Shaping a minibinder for a Knr4/Smi1-like protein

The surface our binder covers combines strands bearing glutamates and a tyrosine, a helical patch rich in leucine and tyrosine, and loops containing glycines and an aspartate. It belongs to a Knr4/Smi1-like domain-containing protein from Burkholderiaceae, and a 64-residue minibinder meets it with two helices. Every structure and outcome here is a computed prediction, untested by experiment.

Target sequence: MTDFTTLLGAGFHRNAPSTPAAIASLETSLCASLPPNYKDLLLWSDGGEGEVGDLYLALWTVEQIVELNALYSITKRVGHGFVGIGTDGGDYCFALDLRGGERFVVVPLGALTEDEIKPLARDLVDGLTSIRDGGITGDDL

Starting binder: MSPRELYYLRMARQFLKKALFLIGEIKEAKERGEDTEEEEEVARKFIRLSELNLEKVEELEAAQ

Modelled complex:
């Protein structure tokens, strides 16, 4: 089990954990299986926000993921298996690209298109670790 | 202003920007004679989300 308290740090405002049932419902809504490390994060905190490394990290709750992916039409604009999971508190959407792995990526909210996607890390935990350690900064978004 | 207050304010701005963008698309679709009822509902939801985030900012300021 990843130590999310250490990974996200004291600047991150933790929510109550999600539940296995809520996560299963989310997977059904997305028509996709979520990576185990992201499910572990949701079971530690259903979303949350705060300063992590040099970024403000805003992770959506399970309910927000369903609502905002639909309202922004992310599946229609980018494709099935591309799942928005949060923002930098500004113009950039953090997402998981599940179409060929579990890459942690970023895309501008104003340009939700394939050619604007930037890969950040091979998975969420590597991405969060790099954010914490200063390997990913605002210059990378 | 705290980082948390700034987050909610920025989210309110982002949701409003999206609503305004959709309103422009709705106007064009109406000019083409298209039914825009569903798109109008989406725009109203973004406006509501903007308002909820502004209410959160007010709650955080009142708690200080």
């Amino acid at each position: 089990m990843t130590d999310f308290t250490t990974l996200l740090g004291a600047g991150f405002h933790r929510n109550a954990p999600s539940t296995p049932a809520a996560i299963a419902s989310l997977e059904t809504s997305l028509c996709a299986s979520l990576p185990p490390n992201y499910k572990d994060l949701l079971l530690w905190s259903d979303g949350g926000e705060g300063e992590v490394g040099d970024l403000y990290l805003a992770l959506w709750t399970v309910e927000q993921i369903v609502e905002l992916n639909a309202l922004y039409s992310i599946t229609k604009r980018v494709g099935h298996g591309f799942v928005g999971i949060g923002t930098d508190g500004g113009d950039y959407c953090f997402a998981l690209d599940l179409r060929g792995g579990e890459r942690f990526v970023v895309v501008p909210l104003g340009a939700l298109t394939e050619d604007e996607i930037k890969p950040l890390a091979r998975d969420l935990v590597d991405g969060l670790t790099s954010i914490r350690d200063g390997g990913i900064t605002g210059d990378d978004l | 202003m705290s980082p948390r207050e700034l987050y909610y304010l920025r989210m309110a701005r982002q949701f409003l920007k999206k609503a305004l963008f959709l309103i422009g698309e709705i106007k064009e679709a109406k000019e083409r004679g298209e039914d825009t009822e569903e798109e109008e509902e989406v725009a109203r939801k973004f406006i509501r989300l903007s308002e909820l985030n502004l209410e959160k900012v007010e709650e955080l300021e009142a708690a200080q």

Each variant is built on the current lead, initially the starting binder, and compared with it. Mutations are always in the binder.

What happens with Y7R+F46E, given that Tyr7 lies against the target's Glu49, Tyr56, Ala58 and Gly89, and Phe46 against its Leu71 and Tyr72?

Result: The pair is predicted to be damaging, and no reliable binding mode emerges. A glutamate probably suits the nonpolar helical patch poorly, although either mutation could contribute.

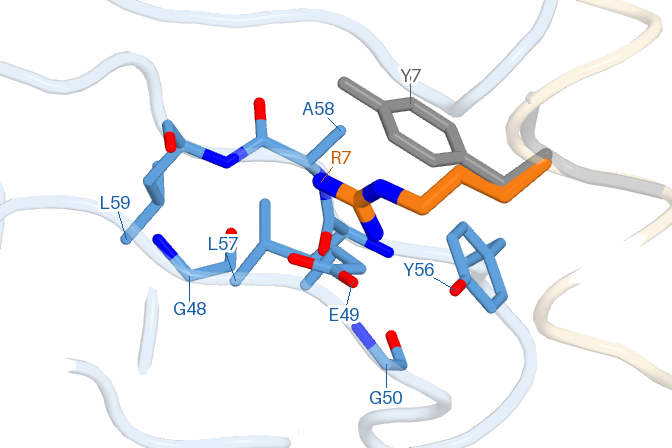
Y7R overlaid on the earlier pose, with the old side chain gray, the new one orange, and target residues including Glu49, Tyr56 and Ala58 blue. The close-ups each come from a single predicted structure, whose polar contacts are dashed; the text goes by what most predictions agree on, which may be fewer bonds.

How does K45A+F46L fare, when Lys45 and Phe46 both touch the target's Leu71, and the ring also meets its Tyr72?

Result: It scores below the current lead and cannot be placed with confidence. Two smaller side chains may leave Leu71 poorly covered, but we cannot separate their effects.

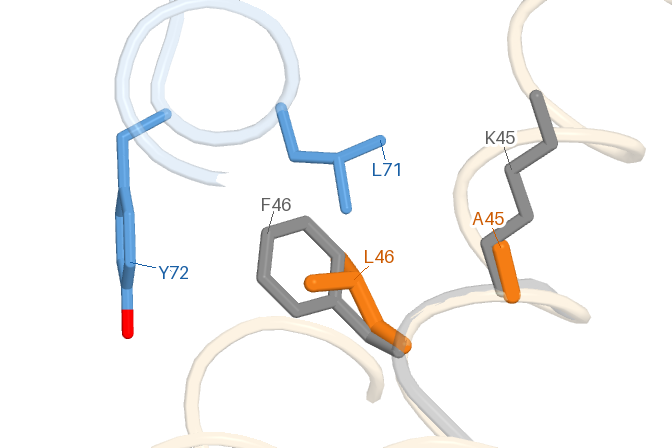
K45A+F46L superimposed on the earlier pose, beside target Leu71 and Tyr72.

Binder Arg4 touches the target's His13 and forms a salt bridge with its Glu49. What follows from R4E+Y7S, which also replaces the tyrosine lying on the strands?

Result: The calculation disfavors this variant and leaves its position uncertain. Repulsion from target Glu49 and lost aromatic packing are both plausible causes.

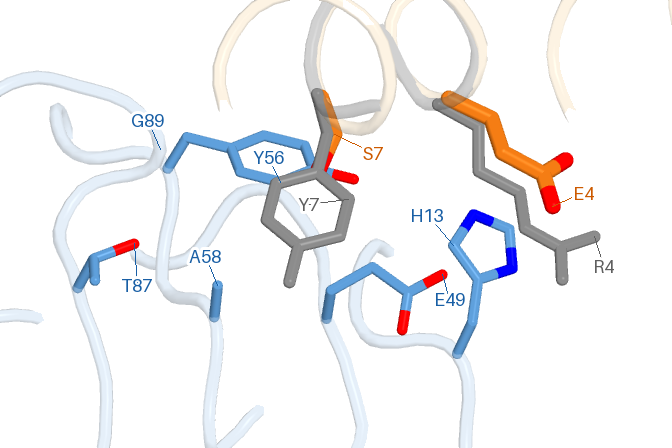
R4E+Y7S on the earlier pose, with target His13, Glu49 and Tyr56.

What about E31R, a charge reversal at a first-helix position with no lasting target contact?

Result: It is predicted to be tolerated, scoring about the same, so we keep the starting binder. Arg31 finds no steady partner either, and a new contact between binder Leu49 and target Glu67 brings no evident benefit.

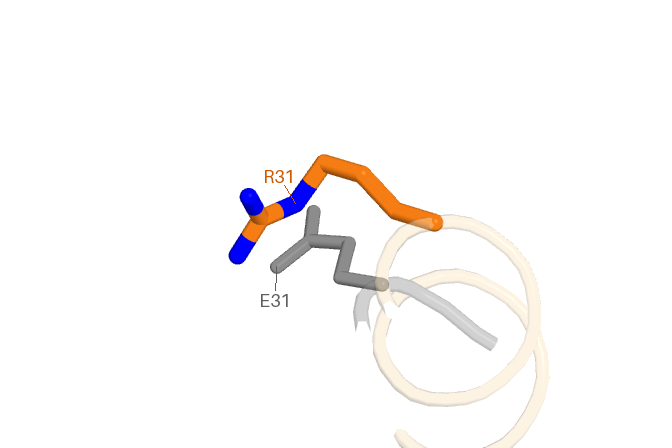
E31R, with no target residue near enough to draw.

Binder Lys18 sits near the similarly charged Arg77 of the target, while binder Tyr7 covers the strands. What do you expect of Y7K+K18D?

Result: The pair is favored by the calculation and becomes the current lead. Lys7 forms a salt bridge with target Glu49, and Asp18 touches and hydrogen-bonds to target Tyr72. The binder shifts, bringing its Arg10, Arg13 and Gln14 to the target's Tyr56, Gly89 backbone and Leu109, respectively. Its Pro3 leaves target Glu51, and its Tyr8 and Gln14 lose hydrogen bonds. Relief of charge repulsion may help, but this variant cannot assign the credit.

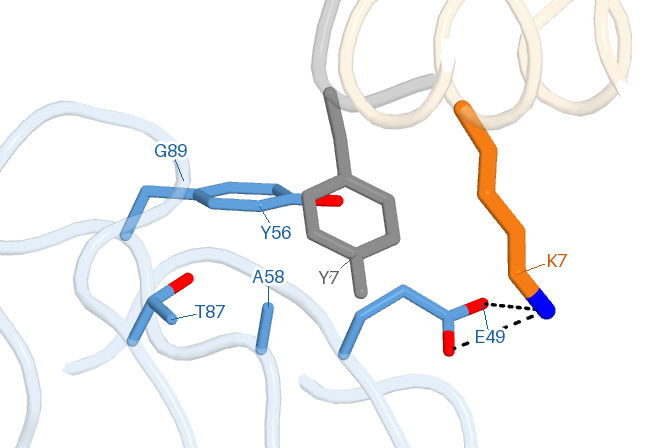
Y7K among target Glu49, Tyr56, Ala58 and Gly89.

What does F46S do, putting a small hydroxyl side chain where a ring met target Leu71 and Tyr72?

Result: It is predicted to destabilize the complex severely, with no dependable pose. Serine is probably too small and polar to cover this patch.

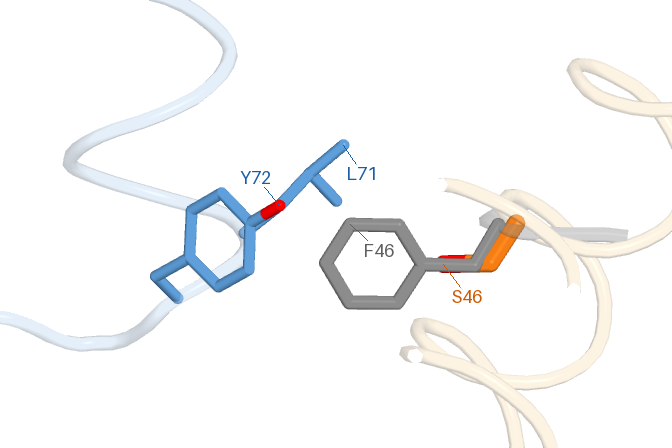
F46S laid over the earlier pose, next to target Leu71 and Tyr72.

Binder Arg10 now rests on target Tyr56. How does R10M, long but uncharged, compare?

Result: It is expected to reduce affinity. Met10 still touches Tyr56, but binder Arg13 loses its hydrogen bond to the target's Gly89 backbone, so the cost may be indirect.

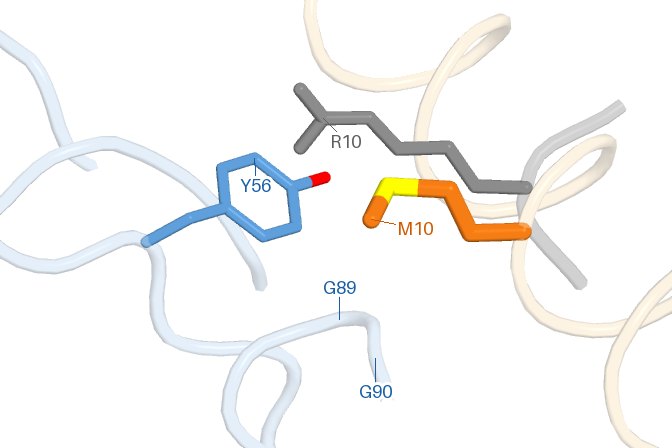
R10M with target Tyr56, Gly89 and Gly90.

Where binder Gln14 touches target Leu109, what comes of introducing a ring with Q14Y?

Result: The variant scores far below the current lead, and its placement is unresolved. A rigid, bulky ring may fit badly against these target loops.

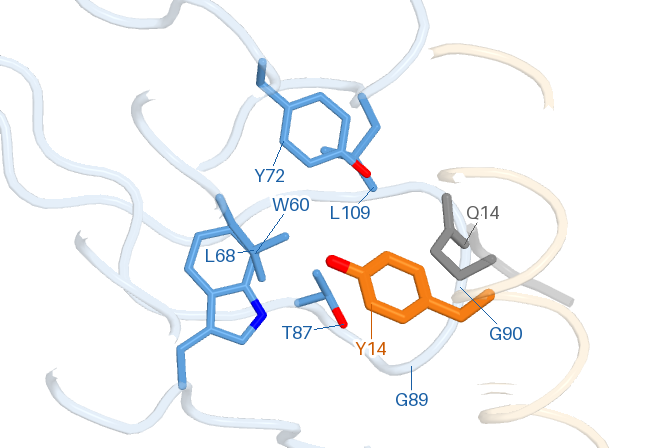
Q14Y amid target residues including Tyr72, Gly90 and Leu109.

Return to binder Phe46, on target Leu71 and Tyr72. What if the replacement is small but hydrophobic, as in F46V?

Result: This is strongly disfavored by the calculation, with no convincing arrangement of the complex. Hydrophobicity alone seems insufficient, since valine, like serine, lacks the ring's reach and breadth.

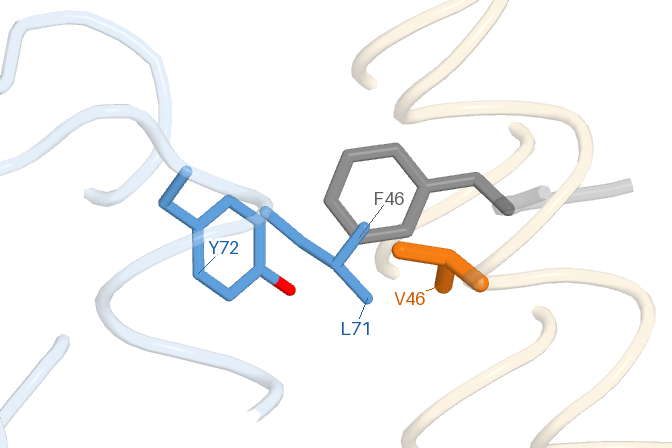
F46V beside target Leu71 and Tyr72.

How about R10V+K45L, which makes the residues touching target Tyr56 and Leu71 nonpolar?

Result: A large loss of affinity is predicted, and no trustworthy pose appears. Arginine and lysine can pack through their long, flexible stems, which branched replacements may not mimic, though the blame cannot be divided.

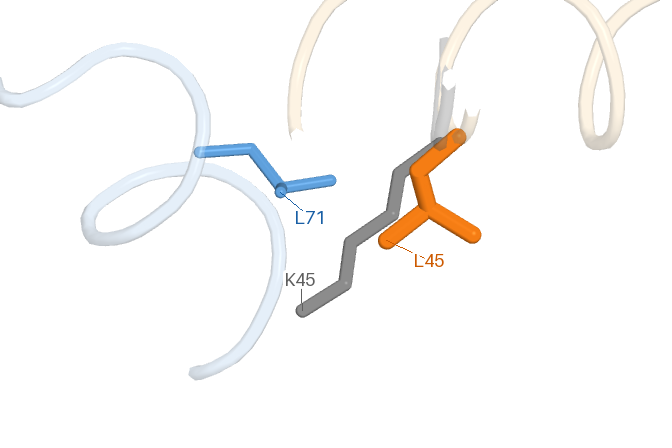
K45L overlaid on the earlier pose, near target Leu71.

Val42, on the binder's second helix, only grazes target Leu71. What does enlarging it through V42F do?

Result: The mutation is predicted to be highly damaging, leaving the binding mode unclear. A light contact need not mean spare room, and the ring may crowd the target helix.

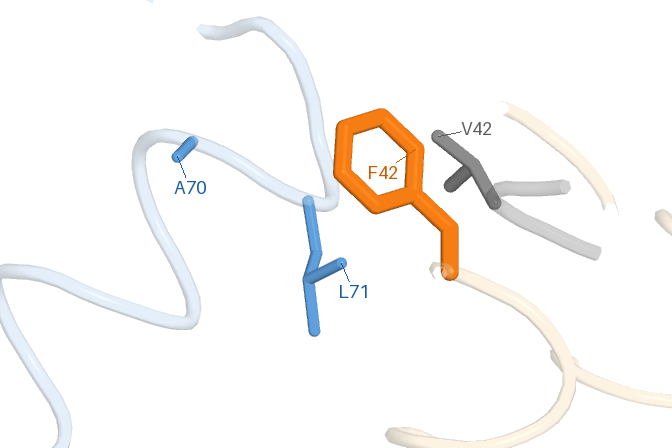
V42F with target Ala70 and Leu71.

Binder Asp18 hydrogen-bonds to target Tyr72, and binder Glu25 forms a salt bridge with target Arg77. Where does D18L+E25I take us?

Result: It scores far below the current lead, without a well-defined pose. Neither replacement can make those polar interactions, and losing one or both probably explains the drop.

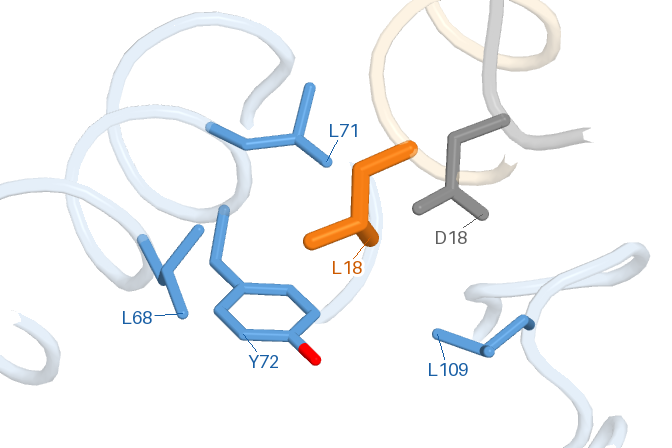
D18L with target Leu68, Leu71, Tyr72 and Leu109.

Consider binder Gln14 again, against target Leu109. What would you predict for Q14R?

Result: It is expected to enhance affinity and is carried forward. Arg14 keeps the Leu109 contact and adds a salt bridge to target Asp91. A flexible stem with a positive tip appears to serve both neighbors in a way tyrosine cannot.

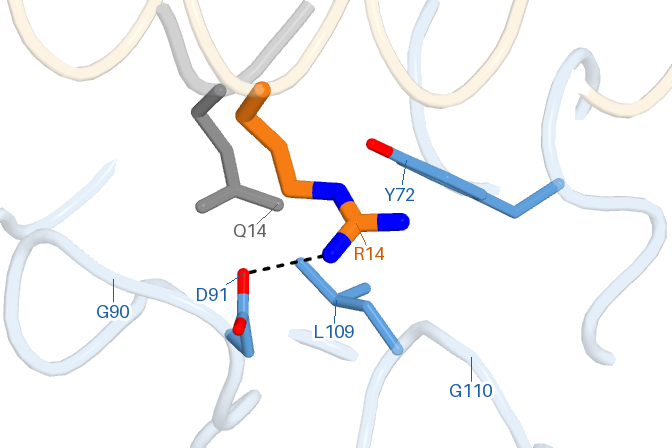
Q14R near target Gly90, Asp91 and Leu109.

Binder Lys45 lies along target Leu71. How does K45R, which keeps the charge, behave?

Result: Predicted to stabilize the complex, it becomes the current lead. Arg45 retains the Leu71 contact and forms a salt bridge with target Glu67, which binder Leu49 no longer touches. Arginine's longer reach probably permits this pairing.

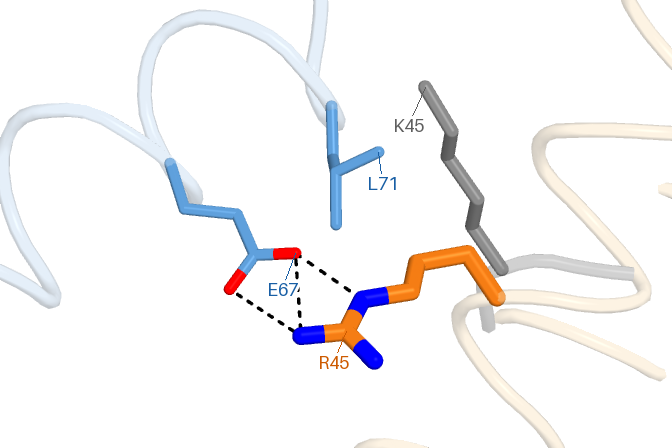
K45R beside target Glu67 and Leu71.

Binder Lys7 touches target Glu49 and pairs with its charge. What happens when K7Y brings back the original residue?

Result: The reversal is predicted to be advantageous, and we keep it. Tyr7 again spans target Glu49, Tyr56, Ala58 and Gly89. The binder's Pro3 and Tyr8 regain their contacts and its Met11 meets Gly89, while its Arg10 leaves Tyr56. Broad packing seems to outweigh the salt bridge, suggesting that K18D drove the earlier joint gain, though it was never tried alone.

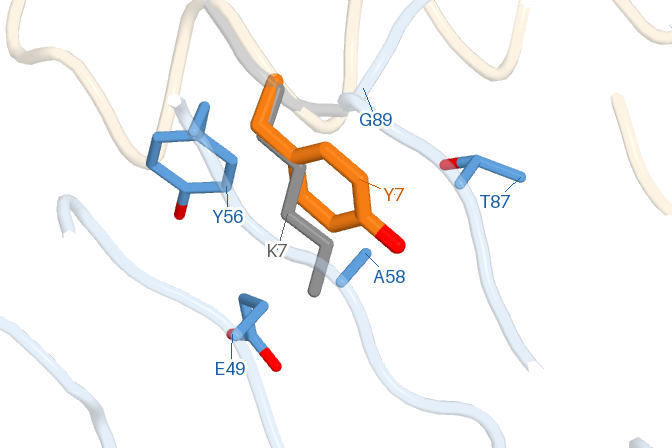
K7Y with the old binder laid onto the new pose, near target Glu49, Tyr56, Ala58 and Gly89.

What does N53S change, at a second-helix position with no persistent target partner?

Result: It is predicted to be neutral, and the current lead stays. Ser53 also makes no steady contact, and binder Phe15 loses touch with target Tyr72 at no apparent cost.

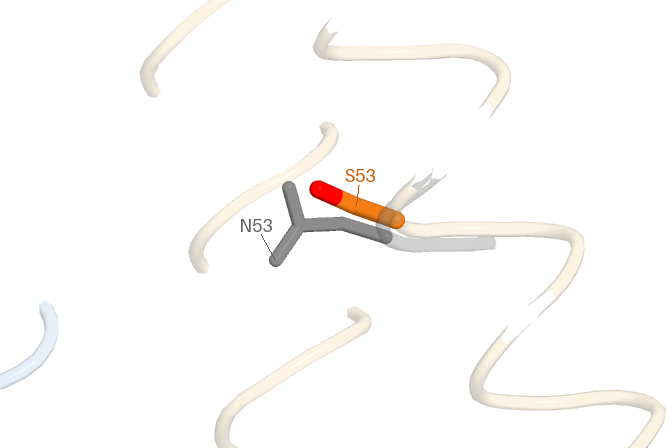
N53S, with no target residue within drawing range.

The best design is therefore Q14R+K18D+K45R, with Tyr7 restored. It scores far above the starting binder, and its interface is modelled with confidence.

Final binder: MSPRELYYLRMARRFLKDALFLIGEIKEAKERGEDTEEEEEVARRFIRLSELNLEKVEELEAAQ

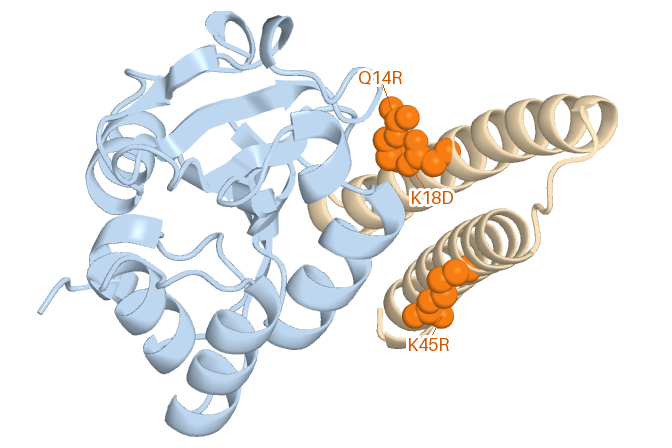
The final complex, with the target pale blue, the binder pale orange, and side chains that differ from the start as orange spheres.

What, then, does this target want? The predictions favor two aromatic anchors on the binder: Tyr7 across the target's strands, and Phe46 on its Leu71 and Tyr72. Binder Phe15 and a compact Val42 help cover that helical patch. Around the anchors, they favor long, positive side chains facing the target's acids, with binder Arg4 at Glu49, Arg14 and Lys17 at Asp91, and Arg45 at Glu67. Near target Tyr72 and Arg77, the preference appears to switch to acids, supplied by binder Asp18 and Glu25.

The calculations argue against shrinking binder position 46, placing bulky rings at 14 or 42, replacing Arg10 with methionine, or trading charged contact residues for simple hydrophobic ones. They favor side chains that keep the existing packing while reaching a complementary polar partner.